# A nanobody against the bacteriocin immunity protein of Lactobacillus acetotolerans

Target sequence: MKKNTDKQLLNDINLALKDNINDKERAVLTDAKQRLEKKKYALRIRRDIELELRPMAVSGKLTKSVGKIYLKIINGEYNDGGIFSGMLNAPGNDMW

Starting nanobody: EVQLVESGGGLVQAGGSLRLSCVASGISLKGSILAWYRQPPGNERDWVATILGNLPFYADSVKGRFTVSRDNAKNTLYLQMNSLEPEDTATYYCWDFRERIWGQGTLVTVSS

Here is the predicted structure of the unmutated complex.
Amino acid sequence: MKKNTDKQLLNDINLALKDNINDKERAVLTDAKQRLEKKKYALRIRRDIELELRPMAVSGKLTKSVGKIYLKIINGEYNDGGIFSGMLNAPGNDMW
Amino acid sequence: EVQLVESGGGLVQAGGSLRLSCVASGISLKGSILAWYRQPPGNERDWVATILGNLPFYADSVKGRFTVSRDNAKNTLYLQMNSLEPEDTATYYCWDFRERIWGQGTLVTVSS
Repeated sequence: MKKNTDKQLLNDINLALKDNINDKERAVLTDAKQRLEKKKYALRIRRDIELELRPMAVSGKLTKSVGKIYLKIINGEYNDGGIFSGMLNAPGNDMW
Repeated sequence: EVQLVESGGGLVQAGGSLRLSCVASGISLKGSILAWYRQPPGNERDWVATILGNLPFYADSVKGRFTVSRDNAKNTLYLQMNSLEPEDTATYYCWDFRERIWGQGTLVTVSS
């Protein structure tokens, strides 16, 4: 794990896994947790979380704790926070 | 206090159009996911449309007829409803994903 924001993402995932979350949410977060613990590329991991959970976000079916992670991802709150991360997108200014 | 207030509902004949507004106060809508739901009389609340950043998504029953949009400067979510059908009769609610709050609703009645 290379960055404080990667540690924050892992911590938020660990807390969400303790909640009563649905099977899809659990599968996505468990995969992300394992990849973060193996110090895999966090930007790819965050993108994969977003892509897998987007249908549930759109339909309002994410649990509260997983939804908070999702919002932080789309708003760039797990990024380095540099100007580069804010240049690529509409609302939230995420690289994704 | 954080509030969402819908407006623009009313009585319209089939084939007509309405534009709904949802104005937020106490929070910024920027950076949230915003949605419209509707509750037909005697039924449960159904999803209608979501805007994720600037990407719109629609229920199959409204695709091509409804357009969701946002104006962050006015802190307002919109739903443009065209080619209205009697089945569109419902109370329409906006929903803010970040705050997990609903508006009070605005009634749309579509007559034959």

The site is a mostly helical surface on the target. One helix supplies Arg54, Ala57, Val58 and Ser59, a loop runs through Gly60, Leu62 and Thr63, and the next helix presents Lys64, Gly67, Tyr70, Leu71, Ile74 and Asn75. The nanobody meets it with all three CDR loops and with framework residues Tyr37 and Trp47. Numbering is sequential along each chain, with no antibody scheme applied.

All structures and binding effects described here are computed, and none is measured. Each step makes one or more swaps in the current lead, initially the starting nanobody, and is judged against it.

## CDR1 and CDR2 against the helices

The first step, Ile33Leu/Thr50Trp, is predicted to bind far worse. In the lead, Ile33 of CDR1 rests on the target's Tyr70, Leu71 and Ile74, while Thr50 of CDR2 lies against target Val58 and hydrogen-bonds to its backbone. The variant cannot be placed reliably. Tryptophan removes a hydroxyl and adds much bulk, but the two swaps cannot be separated here.

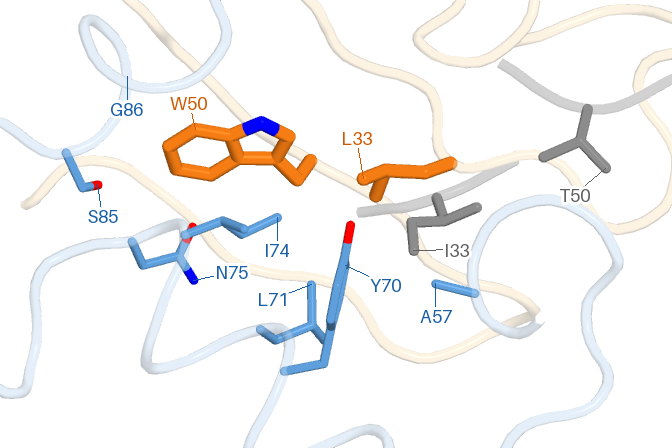
Ile33Leu/Thr50Trp near target Ala57, Tyr70, Leu71 and Ile74, with old side chains gray, new ones orange and target residues blue. These views use one predicted model apiece and draw its polar contacts as dashes; the text counts only contacts that most of the models share.

With Ile33Thr alone, predicted affinity is much lower, and no dependable pose emerges. Threonine keeps the branching of isoleucine but is shorter and carries a hydroxyl. The target's Tyr70, Leu71 and Ile74 form a greasy patch, which probably offers little compensation for burying a polar group.

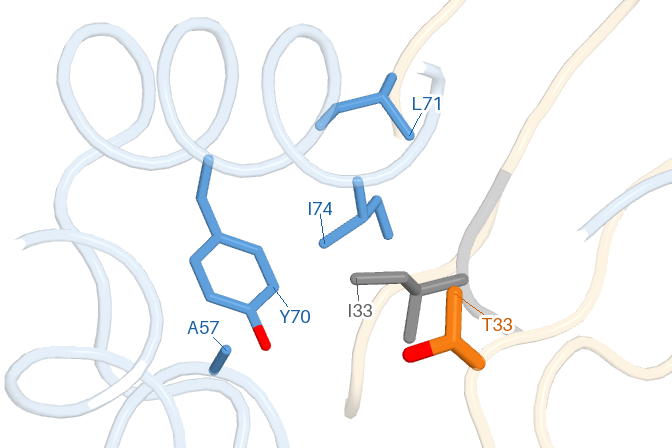
Ile33Thr beside target Ala57, Tyr70, Leu71 and Ile74.

Thr50Trp/Asn54Trp is predicted to bind far worse. The nanobody's Asn54 originally leans on target Pro91, but the variant's placement is too uncertain to show what replaces that contact. Both poorly placed double swaps share Trp50, which casts suspicion on crowding near target Val58 without proving it.

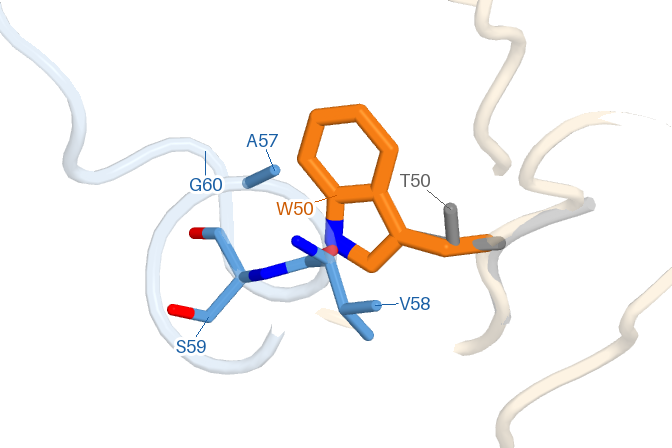
Thr50Trp, laid onto the earlier design's pose, near target Ala57, Val58, Ser59 and Gly60.

Predicted affinity is higher with Leu52Ile, which becomes the current lead. In CDR2, Leu52 packs against the target's Arg54, Tyr70 and Trp96. Isoleucine only grazes Arg54, Ala57, Val58, Tyr70, Ile74 and Pro91. These lighter contacts do not explain the gain, though branching closer to the backbone may suit the loop's shape.

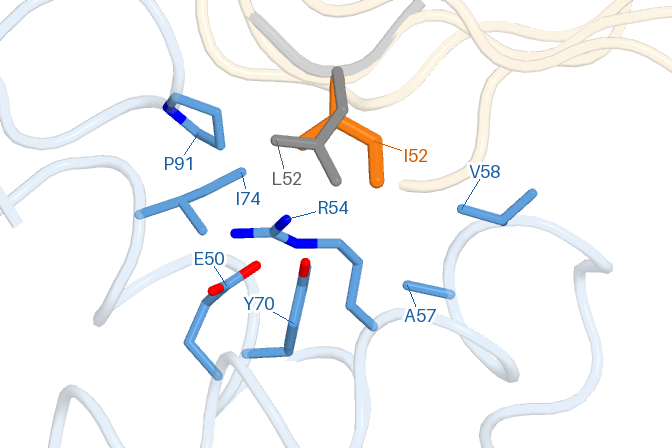
Leu52Ile among target Arg54, Ala57, Val58, Tyr70, Ile74 and Pro91.

## The two phenylalanines

The step Pro56Leu/Phe97Leu gives a much lower predicted affinity. In the lead, Pro56 of CDR2 has no lasting target contact, and Phe97 of CDR3 sits among target Ala57, Leu62, Gly67 and Leu71. The variant docks differently, with Leu97 against target Trp96 and Leu56 brushing target Lys64. Losing proline's rigidity, losing the ring's packing, or both could be responsible.

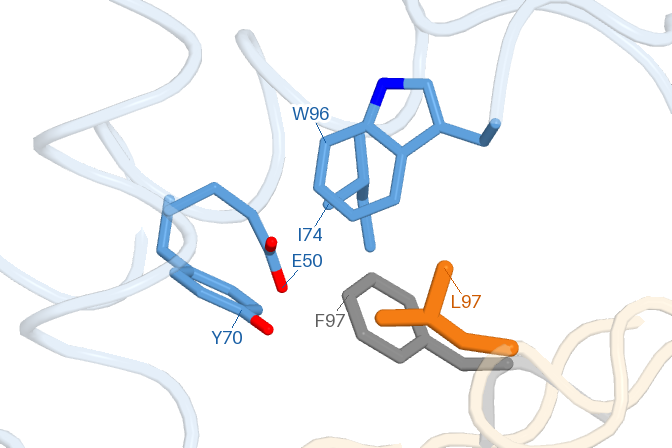
Phe97Leu, with the old binder laid onto the new pose, near target Glu50, Tyr70, Ile74 and Trp96.

Phe57Gln, in CDR2, is also predicted to bind far worse. The phenylalanine covers the target's Arg54 and Val58, whereas glutamine retains only Val58. An aromatic face can lie along an arginine's aliphatic stem and attract its positive charge, and a flexible amide is probably a poor substitute.

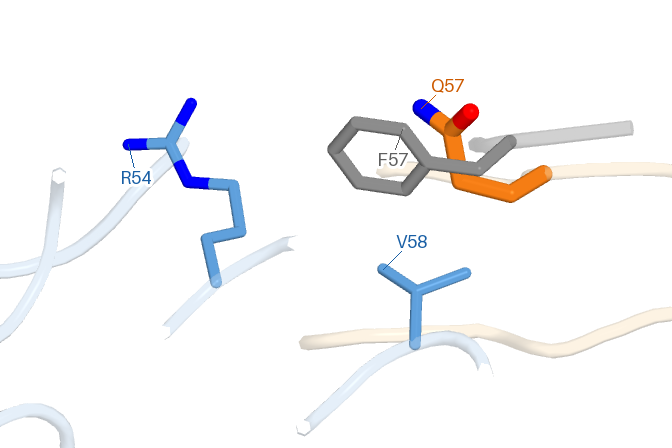
Phe57Gln next to target Arg54 and Val58.

## The CDR2 edge near target Pro91

Leu55Ile leaves predicted affinity about the same, so the lead is unchanged. The nanobody's Leu55 rests on target Pro91, outside the main helical site, and isoleucine makes only a glancing contact there. Elsewhere, Arg70 of the nanobody comes to lie against target Trp96, with no evident net benefit.

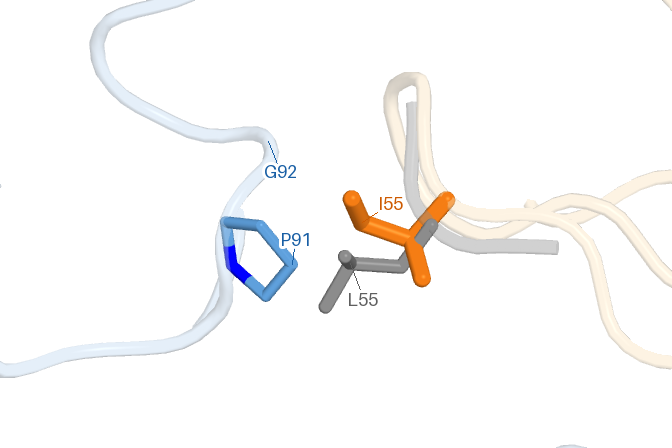
Leu55Ile beside target Pro91 and Gly92.

Leu55Tyr likewise makes little predicted difference and is not kept. Tyrosine packs on target Pro91 as leucine does. Aromatic rings often pair well with proline, but similar results from three differently shaped side chains suggest a tolerant position at the rim.

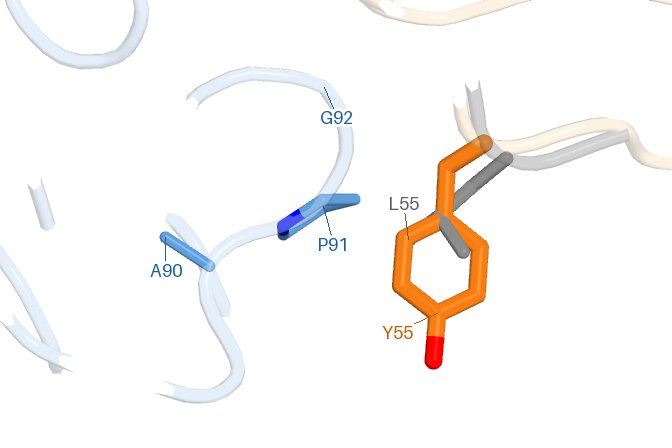
Leu55Tyr beside target Ala90, Pro91 and Gly92.

## Around target Ile74 and the connecting loop

Ile33Val/Gly53Gln is predicted to bind better and becomes the current lead. Valine stays nonpolar but only skims the target's Ala57, Tyr70, Leu71 and Ile74. In CDR2, where Gly53 has no steady contact, glutamine hydrogen-bonds to the backbone of target Ile74 and reaches target Leu88. The nanobody's Ile52 also settles against target Tyr70. Any of these changes could contribute, so the credit belongs to the pair.

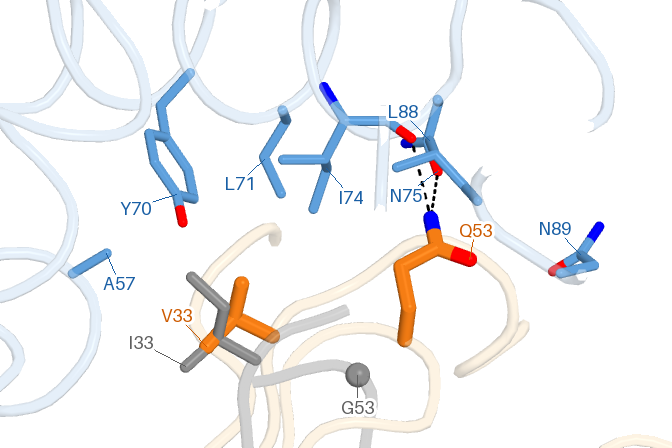
Ile33Val/Gly53Gln near target Tyr70, Leu71, Ile74, Asn75 and Leu88.

With Arg100Ser, predicted affinity is essentially unchanged, and the lead keeps arginine. This CDR3 residue hydrogen-bonds to the backbone of target Leu62, while serine merely brushes target Lys64. The nanobody's Val33 gains packing on target Tyr70, and its Phe97 loses target Ala57. The arginine's bond appears dispensable, perhaps because water competes for it.

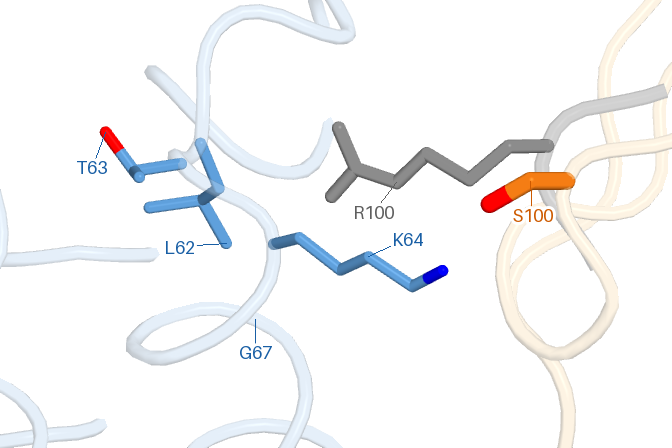
Arg100Ser near target Leu62, Thr63, Lys64 and Gly67.

Gln53Gly/Pro56Leu is predicted to bind far worse and yields no trustworthy pose. Glycine removes the side chain that reaches target Ile74 and Leu88, and leucine replaces a proline with no stable target contact. Both swaps could loosen CDR2. Leu56 has now featured in two large predicted losses, though never alone.

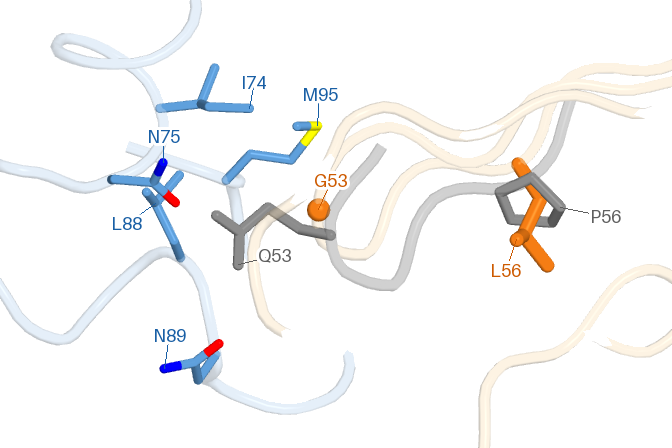
Gln53Gly/Pro56Leu, laid onto the earlier design's pose, near target Ile74, Asn75, Leu88 and Asn89.

## Packing across the two helices

Predicted affinity is much lower with Phe57Leu. Leucine makes only faint contact with target Arg54 and Val58, which the ring covers. The nanobody's Ile52 trades target Tyr70 for Arg54, and its Phe97 loses target Ala57. Taken with the glutamine result, this suggests that position 57 needs the breadth of an aromatic ring, and that being nonpolar is not enough.

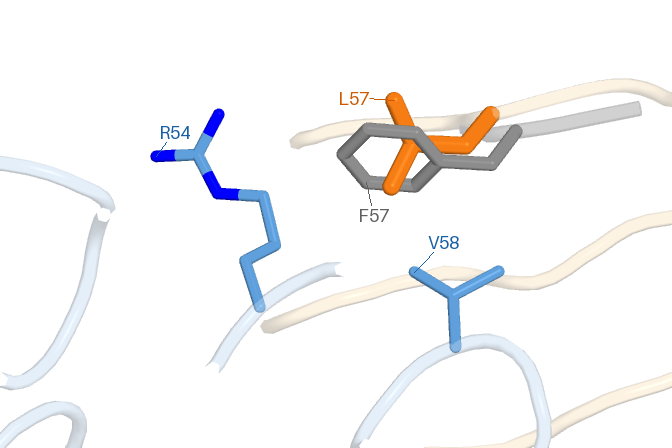
Phe57Leu next to target Arg54 and Val58.

Phe97Met is predicted to bind better, and the variant takes over as the current lead. Methionine keeps the ring's contacts with target Leu62, Gly67 and Leu71, gives up Ala57 and adds Tyr70. The nanobody's Val33 now packs on target Tyr70 too, and its Arg100 on target Lys64. A flexible, unbranched chain may follow this hollow more closely than a rigid ring can.

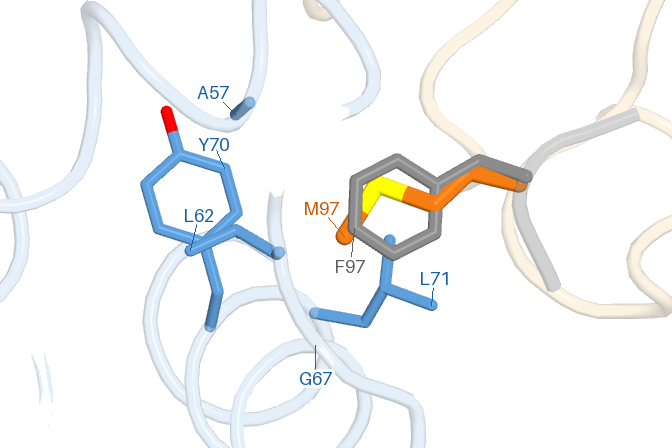
Phe97Met among target Ala57, Leu62, Gly67, Tyr70 and Leu71.

For Gly31Ser/Ile52Gln, predicted affinity is lower. Position 31 in CDR1 keeps its backbone hydrogen bond to target Asn75. Where Ile52 simply packs on target Tyr70, glutamine hydrogen-bonds to target Glu50 and Tyr70 and packs on Tyr70 and Ile74. The nanobody's Val33, however, loses its packing on Tyr70. The new bonds may not repay the cost of stripping water from an amide, although the serine could also be at fault.

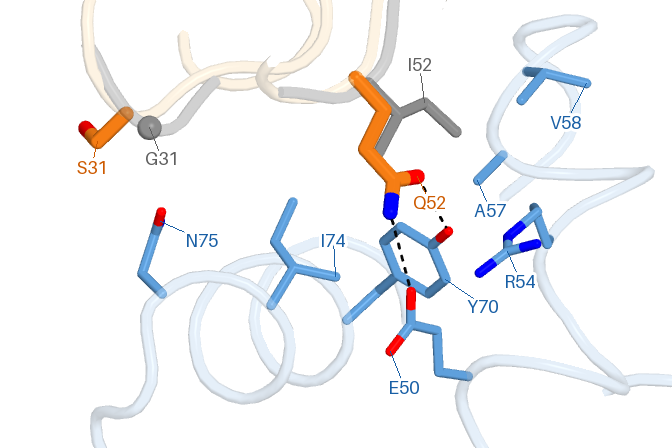
Gly31Ser/Ile52Gln near target Glu50, Arg54, Tyr70, Ile74 and Asn75.

## The contact at target Val58

Thr50Tyr is predicted to bind far worse, and the complex cannot be modelled with confidence. This swap isolates position 50, where threonine both fits against target Val58 and hydrogen-bonds to its backbone. Tyrosine has a hydroxyl too, but at the far end of a large ring. Like the tryptophan variants, it points to a space too tight for aromatic side chains.

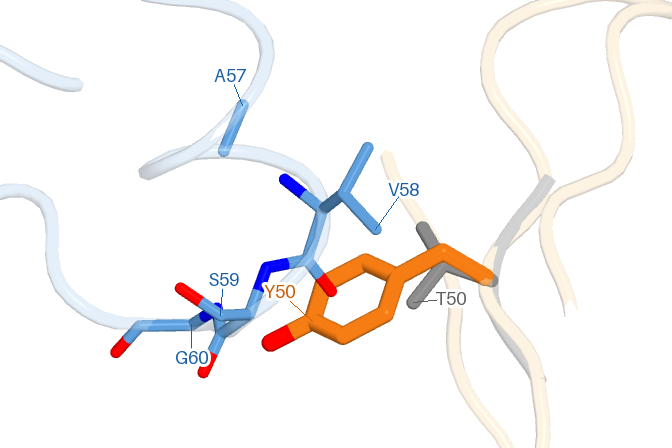
Thr50Tyr, laid onto the earlier design's pose, near target Ala57, Val58, Ser59 and Gly60.

## Along target Leu71 and Ile74

Gln53Met leaves predicted affinity roughly level, so glutamine stays. Methionine exchanges the hydrogen bond to the backbone of target Ile74 for packing against the same residue. That bond is therefore not essential in the model, and a side chain of similar reach seems to serve whether polar or nonpolar.

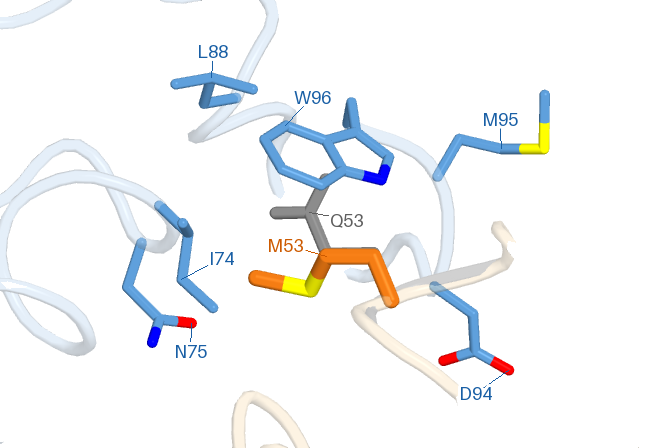
Gln53Met near target Ile74, Asn75, Leu88 and Trp96.

Ser32Gly/Arg98Tyr is predicted to bind worse and is set aside. Position 32 in CDR1 grazes target Leu71 before and after, and Tyr98 in CDR3 packs on Leu71 as arginine does. The nanobody's Gln53 gains packing on target Ile74, but its Met97 loses target Tyr70. That loss or a more flexible CDR1 might explain the result, and neither swap can be singled out.

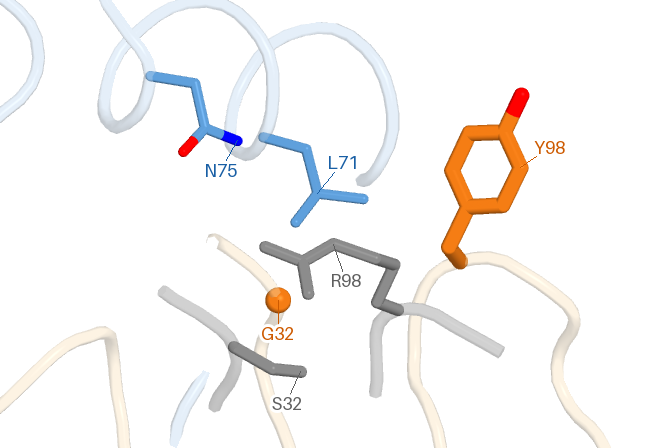
Ser32Gly/Arg98Tyr beside target Leu71 and Asn75.

## The whole interface

The best design carries Ile33Val/Leu52Ile/Gly53Gln/Phe97Met. It is predicted to bind far better than the starting nanobody, and its interface is modelled with confidence.

Final nanobody: EVQLVESGGGLVQAGGSLRLSCVASGISLKGSVLAWYRQPPGNERDWVATIIQNLPFYADSVKGRFTVSRDNAKNTLYLQMNSLEPEDTATYYCWDMRERIWGQGTLVTVSS

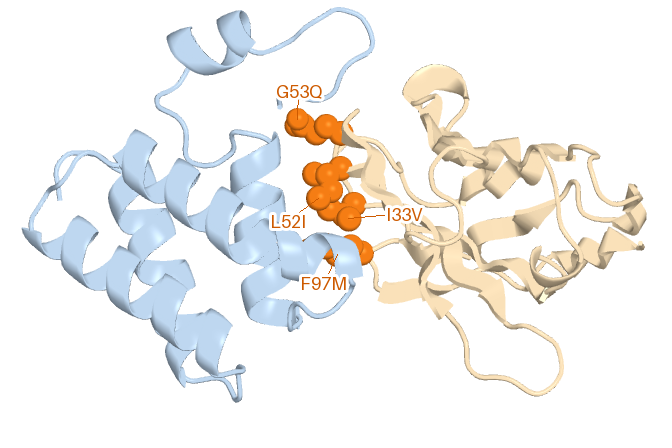
The final complex, with the target pale blue, the nanobody pale orange and the side chains that differ from the start as orange spheres.

Around the target's Tyr70 and Leu71, the predictions favor well-fitted nonpolar side chains: the binder's Val33, Ile52 and Met97 all converge on Tyr70. Methionine is preferred to phenylalanine at 97, and isoleucine to leucine at 52. Valine at 33 is supported only together with Gln53, whose reach toward target Ile74 can be matched by methionine.

Around target Val58, they favor a small Thr50 that bonds to the backbone and an aromatic Phe57 that also covers target Arg54. The final model retains further contacts that no step tests alone: the binder's Tyr37 and Trp47 bond to the backbone of target Ser59 and Val58 respectively, its Trp95 rests on target Gly60, its Arg98 lies on target Leu71, and its Gly31 backbone bonds to target Asn75. Binder positions 55 and 100 tolerate the alternatives tried.

The predictions argue against aromatic bulk at binder position 50, threonine at 33 and loss of the ring at 57. Less firmly, because these swaps only appear in pairs, they discourage replacing Pro56 or putting an amide at 52. On this surface, modelled binding seems to depend more on close fit than on added size or extra hydrogen bonds.